The target is bacterial diaminopimelate epimerase.

Target sequence: MDTLRLPLSGNPTATGMGNPHCTFFVENADHVDLERIAPKFENHNLFPERTNVQFAHIAAKNHLRMRVWERGVGVTLASGSSSCAAAVAAARLELTDRKVKIDLDGGTIYVDWRKDGVWMSGDTMHVYTGNLVPQFLKSLG

Starting minibinder sequence: SVTIPVIVNPALGSGESTVTVYDEDGKILIEVRADPPLKLSKLSKDLKDSIVDVKVKITVRKRLKDGSFRTVELIHEFSVKARYLFPALR

Backbone model:
Amino acid sequence: MDTLRLPLSGNPTATGMGNPHCTFFVENADHVDLERIAPKFENHNLFPERTNVQFAHIAAKNHLRMRVWERGVGVTLASGSSSCAAAVAAARLELTDRKVKIDLDGGTIYVDWRKDGVWMSGDTMHVYTGNLVPQFLKSLG
Amino acid sequence: SVTIPVIVNPALGSGESTVTVYDEDGKILIEVRADPPLKLSKLSKDLKDSIVDVKVKITVRKRLKDGSFRTVELIHEFSVKARYLFPALR
Repeated sequence: MDTLRLPLSGNPTATGMGNPHCTFFVENADHVDLERIAPKFENHNLFPERTNVQFAHIAAKNHLRMRVWERGVGVTLASGSSSCAAAVAAARLELTDRKVKIDLDGGTIYVDWRKDGVWMSGDTMHVYTGNLVPQFLKSLG
Repeated sequence: SVTIPVIVNPALGSGESTVTVYDEDGKILIEVRADPPLKLSKLSKDLKDSIVDVKVKITVRKRLKDGSFRTVELIHEFSVKARYLFPALR
């Protein structure tokens, strides 16, 4: 997992999570106009495959508030990989411990960066239950 | 019959459920997995009115008489306002 400070306005941190992430730590993530600002970083020459862009601020000890611009998509309400990238970046910059709570537009993710990997958790929603009937199962052989 | 819950983790943008049916020897007979990734399809100024697409992939893996497995994927999609999937937005 590679982390690198970039020579760009706003002093972002690049983090690899299998895909590229560009994380800014700002005074207030809720004041960032993502649609105006994020595209120039998503498409910046330093990222030949483009990048995910996120803006976070420290809301409390080990607690980040974050907004996400997903590569090729735009504004999104939640992202596990962005949360991992931000947590790793924050910990490496000594802004947080390795266990952080991250509030996204769509909900909260808890990240625990352990020696054996990055672990994530959050709330779930049971949407519906399906029933595969015996006739269909039998038809499979 | 096999009953499979469809559970999402909205903040992670996905979810996963698995139900396993075993034969009398304790070997897997049927395994069903539900995988409902989320994607924002329409952003609204009021975020709770944004549209989220859910593409549910149900993977059914059934053991055949020769001991091999047959796999079938059932795919369905639905769209819903973010307020109904993201409790923080209600």

Every structure and binding outcome described here is a computer prediction, with nothing measured in the lab.

## Step 1: Serine to threonine

The binder's S17, in its second strand, makes no lasting contact with the target. Would S17->T make the binder better?

Probably not; predicted binding looks unchanged. Threonine stays clear of the target too, so S17 is kept.

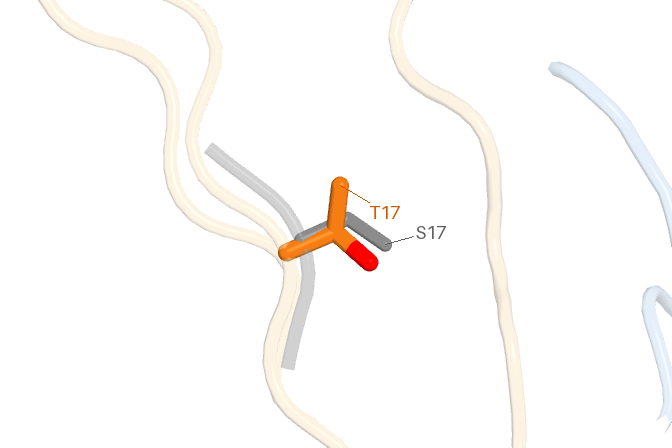
S17->T, with the old side chain in gray and the new in orange; target residues, blue in other close-ups, are too distant to appear. In every panel, a dashed line is a polar contact in that particular model; only those that persist from model to model count as bonds in the text.

## Step 2: A longer amide

In the loop after the binder's first strand, N9 hydrogen-bonds to the backbone of target G122 and rests against G122 and T124. Would N9->Q be expected to raise or lower binding?

Raise it, most likely, and Q9 is carried forward. Glutamine keeps only the contact with T124, so the contacts don't explain the gain.

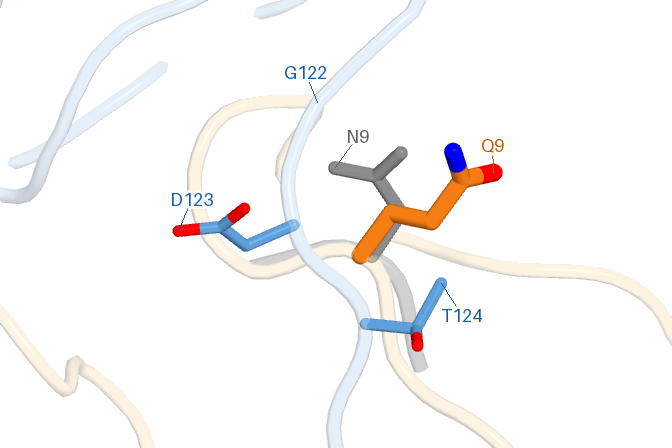
N9->Q beside target G122, D123 and T124.

## Step 3: A ring at position 11

Binder A11 shares a backbone hydrogen bond with target S79 and sits against I109. Does A11->F make this a weaker binder?

Yes, it is predicted to be weaker, so A11 stays. Phenylalanine touches target G107 and I109, but the S79 bond disappears, and binder L12, L40 and P87 lose contacts. The ring probably needs more room than this spot offers.

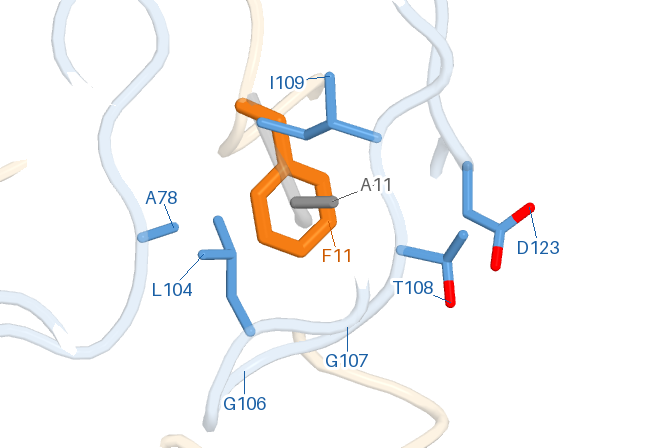
A11->F among target residues including G107, T108 and I109.

## Step 4: Mutations in two strands

Binder I7 lies against target T124 and H126, and binder F78 against V127 and Y128. Does I7->M + F78->G at least match the best design so far?

No, it falls short in the prediction and is dropped. Methionine keeps the same partners, while glycine loses hold of the target. Removing the ring is a plausible cause, especially as glycine suits strands poorly, but the pairing leaves the blame uncertain.

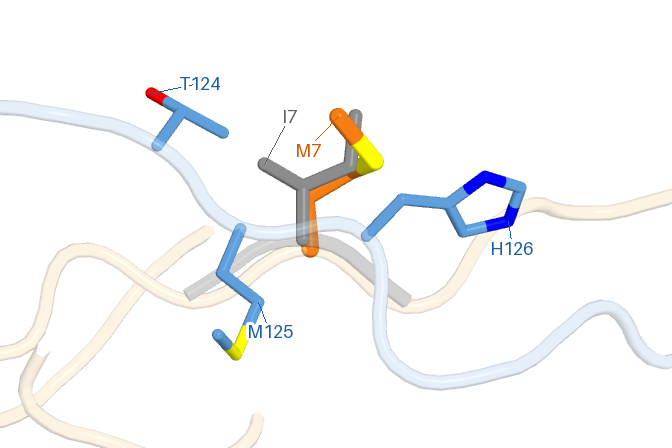
I7->M beside target T124, M125 and H126.

## Step 5: An alanine and a glutamate

Binder L12 touches target I109 and M120 and forms a backbone hydrogen bond with G80. P37, in the binder's third strand, has no regular target partner. Would L12->A + P37->E bind better or worse than the best design so far?

Far better, according to the model, and both mutations are kept. A12 retains the G80 bond without leucine's side-chain contacts, and E37 stays off the target. Binder A11 now reaches target T108, and binder F86 reaches A78, though a few other contacts fade. The smaller residue may let the loop settle, but E37 could also help through the binder's fold.

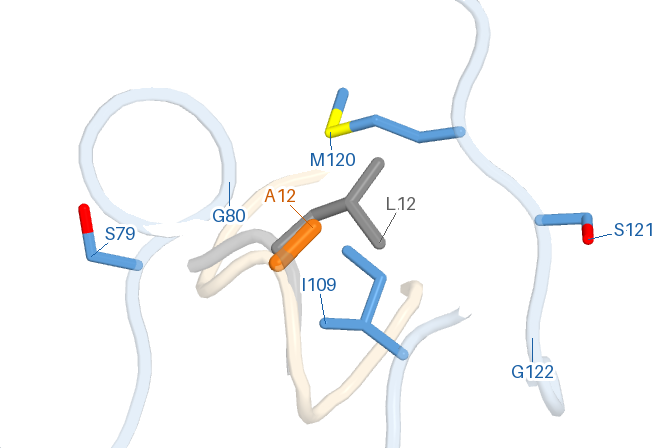
L12->A near target G80, I109 and M120.

## Step 6: Phenylalanine to serine

F86, in the binder's closing loop, nestles against target L77, A78 and G106. Is binding worse or better with F86->S?

Predicted binding is worse, and the mutation is discarded. Serine hydrogen-bonds to the backbone of G106 but gives up the ring's packing, and binder H76 loses its bond to target Y128. A polar contact seems a poor exchange for covering the hydrophobic L77.

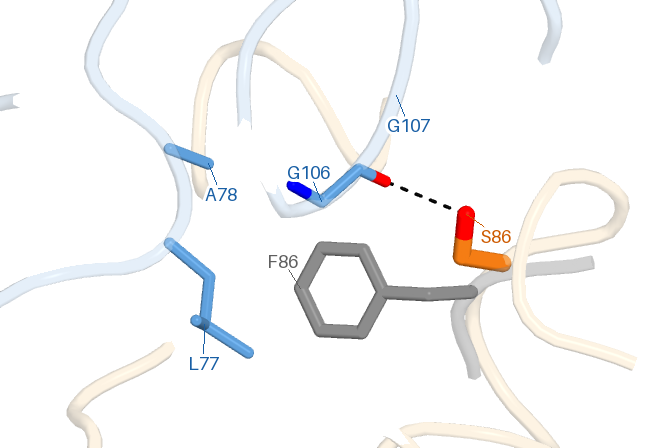
F86->S beside target L77, A78, G106 and G107.

## Step 7: Neighboring hydrophobic residues

Binder L85 only grazes target M125 and V127, while binder F86 covers L77, A78 and G106. Would L85->I + F86->M make the binder better?

Probably, yes: it is predicted to improve, and becomes the best design so far. I85 remains at the fringe, M86 holds target L77 and G106, and binder A12 gains contact with target M120. Flexible methionine may fit this patch more comfortably than a rigid ring, though either mutation could be responsible.

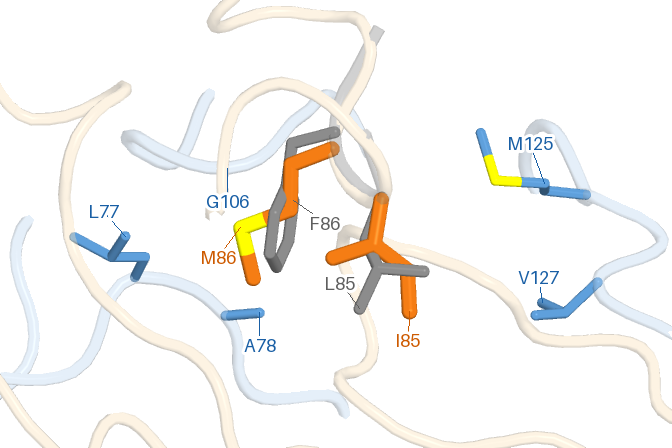
L85->I + F86->M with target L77, A78, G106, M125 and V127.

## Step 8: Two isoleucines

I4, in the binder's first strand, lies over target G130, and their backbones share a hydrogen bond. Binder I85 skims target M125 and V127. Would I4->L + I85->T be expected to raise or lower binding?

Lower it, most likely, and by a lot, so neither is kept. The model cannot place this variant reliably, leaving no contacts to interpret. Leucine favors strands less than isoleucine does, and threonine brings a polar group near hydrophobic residues; either might matter.

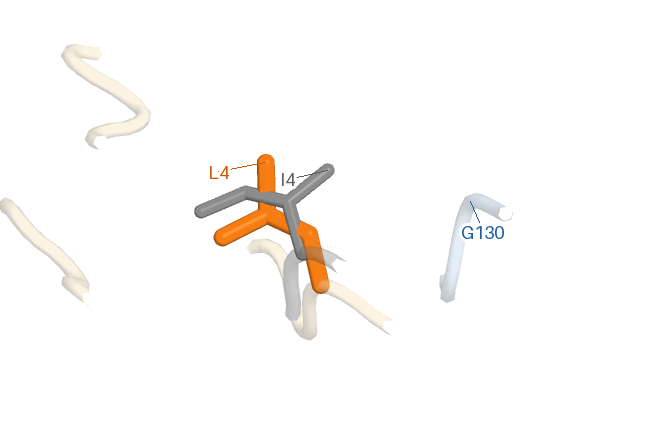
I4->L beside target G130.

## Step 9: A valine and a methionine

Binder I4 rests on target G130, and the binder's loop residue L43 touches V75. Does I4->V + L43->M weaken binding?

No, the prediction is about equivalent, and the best design so far stands. V4 keeps the backbone bond but no longer packs against G130, while M43 still meets V75. Like isoleucine, valine branches at its beta carbon, which may be enough to support the strand.

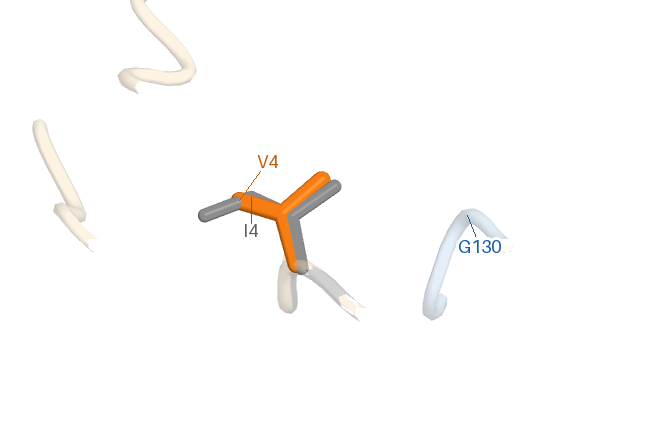
I4->V beside target G130.

## Step 10: A ring at position 85

Binder I85 makes only glancing contact with target M125 and V127. If the bar is the best design so far, does I85->F clear it?

No, its computed binding falls short, and I85 stays. Phenylalanine makes fuller contact with V127, so the contacts alone don't account for the decline. Its bulk may be awkward for the loop to accommodate.

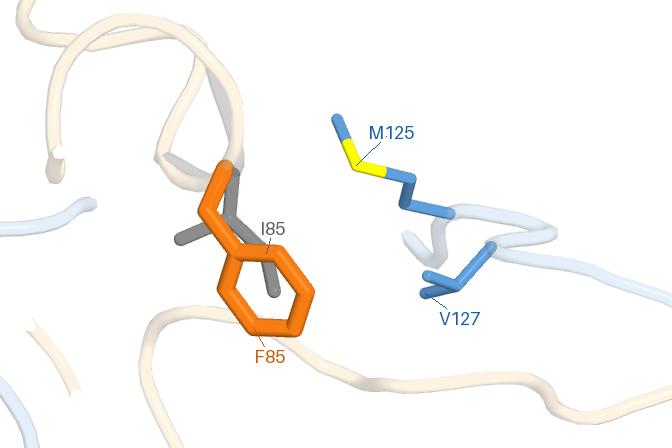
I85->F next to target M125 and V127.

## Step 11: One more carbon

Binder V2 pairs its backbone with target L132 and leans on L137 in the neighboring helix. Would V2->I bind better or worse?

Neither; it is modelled as about the same, so V2 remains. Isoleucine preserves those interactions, while binder V60 and K62 lose their packing against target L132 and L137, respectively. Either branched hydrophobic residue appears to serve here.

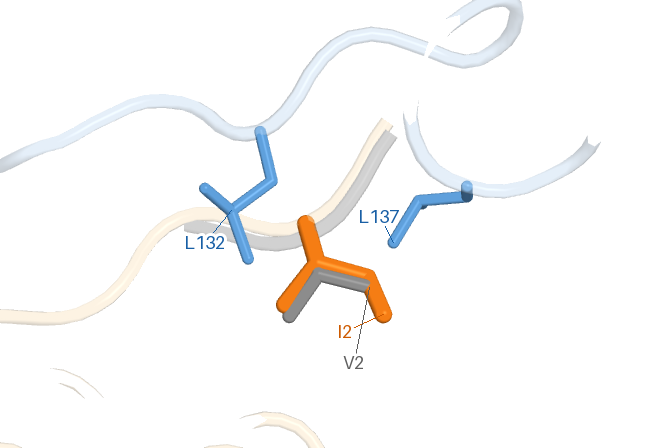
V2->I with target L132 and L137.

## Step 12: Methionine to arginine

Binder M86 lies against target L77 and G106. Is binding worse or better with M86->R?

Far worse in the prediction, so M86 is retained. Arginine touches the very same residues, which suggests that the trouble is chemical. Placing a charged group by a leucine probably costs it favorable interactions with water and offers little in return.

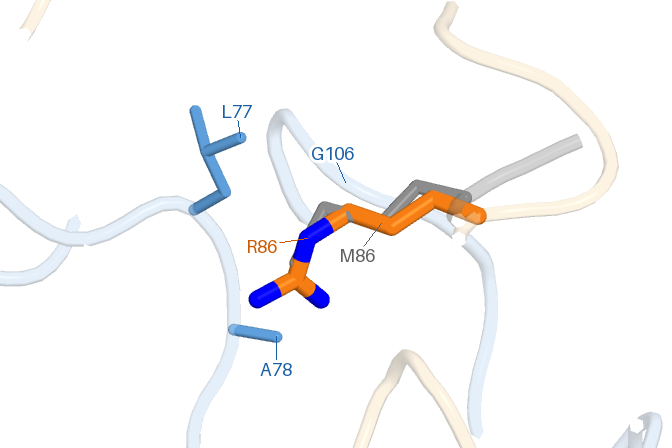
M86->R beside target L77, A78 and G106.

## Step 13: Revisiting positions 9 and 12

By now, binder Q9 hydrogen-bonds to the backbone of target S121 and touches G122. Binder A12 bonds to target G80 through its backbone and touches M120. Would restoring the starting residues with Q9->N + A12->L make the binder better?

Probably not; the modelled result looks worse, and Q9 and A12 stay. N9 only brushes the target, and L12 regains I109 but lacks the G80 bond. Since binder E37 is still present, at least one of the earlier loop mutations appears useful in its own right.

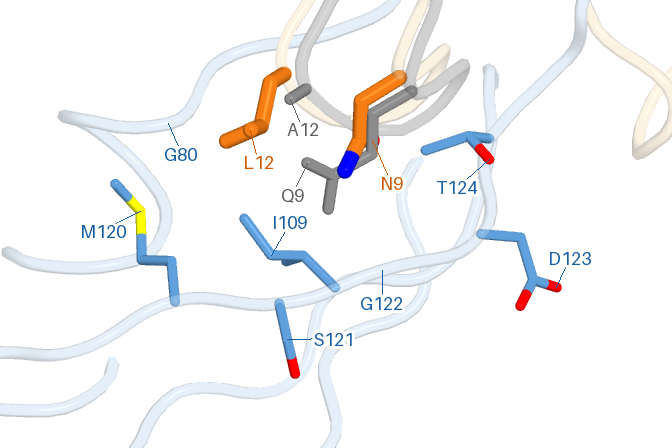
Q9->N + A12->L near target G80, I109 and M120 through T124.

## Step 14: Alanine to arginine

Binder A11 is tucked against target G107, T108 and I109, with its backbone bonded to S79. Would A11->R be expected to raise or lower binding?

Most likely lower it, and sharply, so the mutation is rejected. No dependable bound arrangement emerges. As with phenylalanine, the likely problem is too much side chain for the space, here with a charge to accommodate as well.

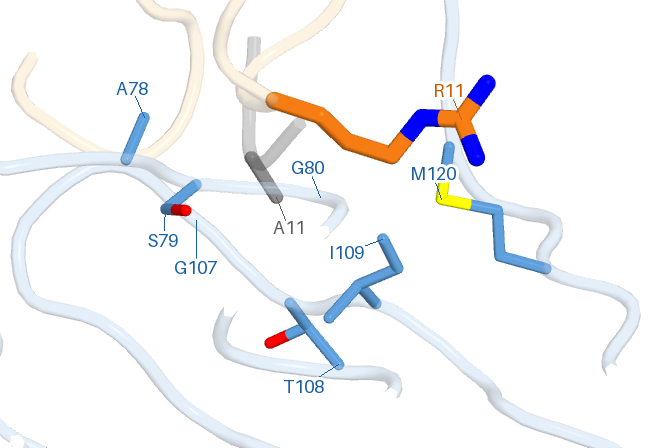
A11->R laid onto the earlier design's pose, near target S79, G107, T108 and I109.

## Step 15: The middle of the first strand

Binder V6 forms backbone hydrogen bonds with target V127 and Y128 and presses against Y128. Does V6->N make this a weaker binder?

Yes, a far weaker one by prediction, and V6 stays. Asparagine touches target H126 instead, and the backbone bonds vanish, as does the bond from binder H76 to Y128. Polar and poorly suited to strands, asparagine probably disrupts the pairing between the two proteins. Even backbone bonds can depend on the choice of side chain.

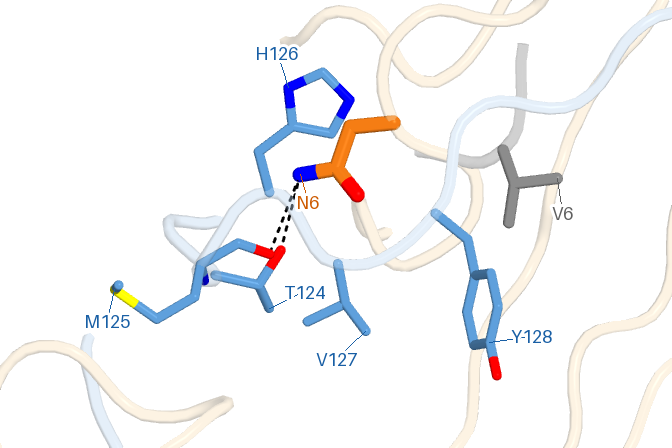
V6->N along target T124 through Y128.

## Step 16: The end of the first strand

Binder I7 contacts target T124 and H126, while binder V8 touches V127 and pairs its backbone with M125. Is I7->N + V8->A at least as good as the best design so far?

No, it is predicted to fall short and is set aside. The M125 bond and H126 contact survive, but N7 no longer reaches T124, nor A8 V127. The strand probably benefits from branched hydrophobic side chains here too, although the two effects can't be separated.

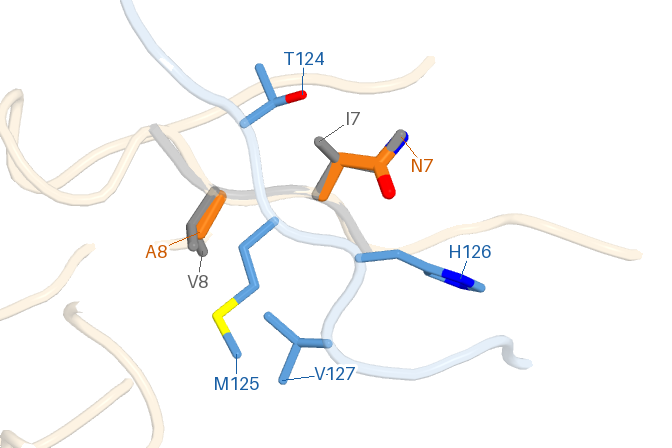
I7->N + V8->A along target T124 through V127.

## Step 17: One larger, one smaller

Binder I4 covers target G130 and bonds to its backbone, whereas L38, in the binder's third strand, has no persistent target contact. Would I4->F + L38->A bind better or worse?

Much worse, the model predicts, so neither is adopted. F4 keeps the G130 interactions and adds target L132, while binder R70 loses its packing against target L140. These shifts hardly explain so large a drop. The ring may crowd the interface, or losing L38 may loosen the binder's fold.

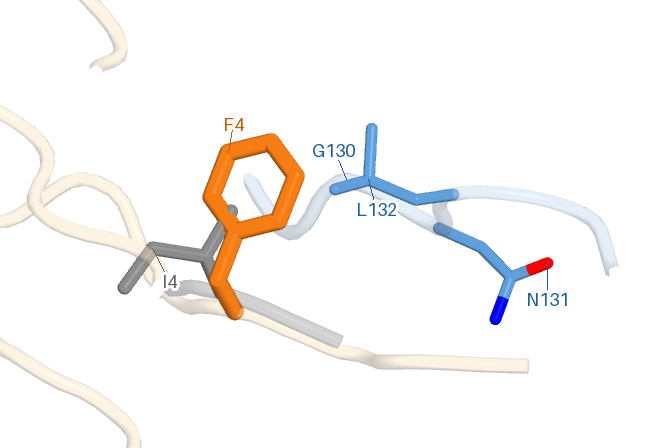
I4->F beside target G130, N131 and L132.

## Step 18: Two glutamates

Binder P5 rests on target H126, and binder A11 fits against G107, T108 and I109 while bonding to S79. Is binding worse or better with P5->E + A11->E?

It is expected to be far worse, and both are dropped. E5 still touches H126, and E11 keeps the S79 bond but loses I109. Nearby, binder Q9 loses its bond to target S121, and binder P10 leaves T124. Crowding at position 11 would fit the earlier results, though E5 may contribute.

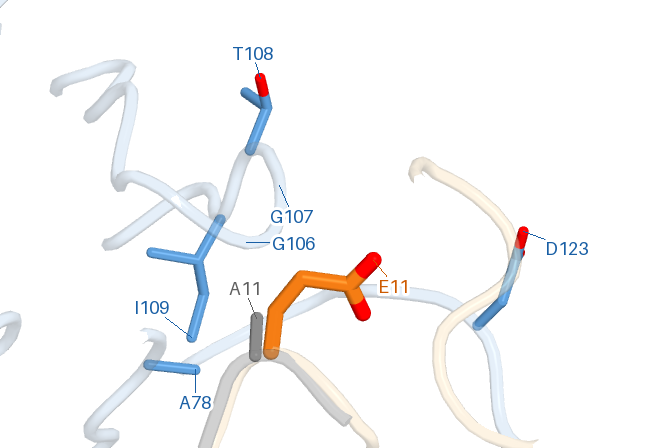
A11->E among target residues including G107, T108 and I109.

## What the target wants

The best design overall comes from step 7 and carries N9->Q + L12->A + P37->E + L85->I + F86->M. It is predicted to bind far better than the starting design, with a confidently modelled interface.

Final sequence: SVTIPVIVQPAAGSGESTVTVYDEDGKILIEVRADPELKLSKLSKDLKDSIVDVKVKITVRKRLKDGSFRTVELIHEFSVKARYIMPALR

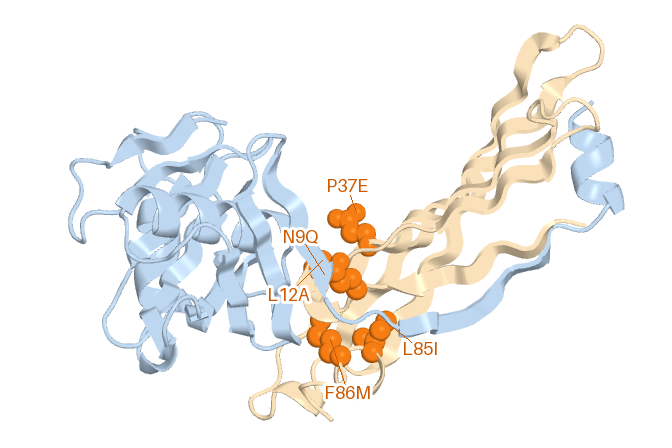
The final complex, with the target in pale blue, the binder in pale orange and the side chains that differ from the start as orange spheres.

The predictions favor a binder whose first strand pairs with the target's M125 to L132 stretch, through the backbones of binder V2, I4, V6 and V8. Beta-branched hydrophobic residues suit these positions and I7. Exchanges between valine and isoleucine look tolerated at 2 and 4, while asparagine at 6 is strongly disfavored. Leucine and phenylalanine at 4 are suspect, though each appears only alongside another mutation.

In the following loop, the predictions favor glutamine at 9 and alanine at 11 and 12, near target S79, G80, I109 and M120 to G122. Bulky or charged residues at 11 are best avoided. In the closing loop, position 86 does best with an uncharged hydrophobic side chain against target L77 and G106. Methionine paired with isoleucine at 85 is the preferred combination, while serine or arginine at 86 and phenylalanine at 85 are disfavored.

Binder K62, R70, V72 and L74 also contact the target's terminal helix, and binder H76 and F78 meet target Y128, though these steps say little about alternatives there. Overall, the predictions reward an intact strand pairing, small residues at 11 and 12, and hydrophobic cover for the target's L77.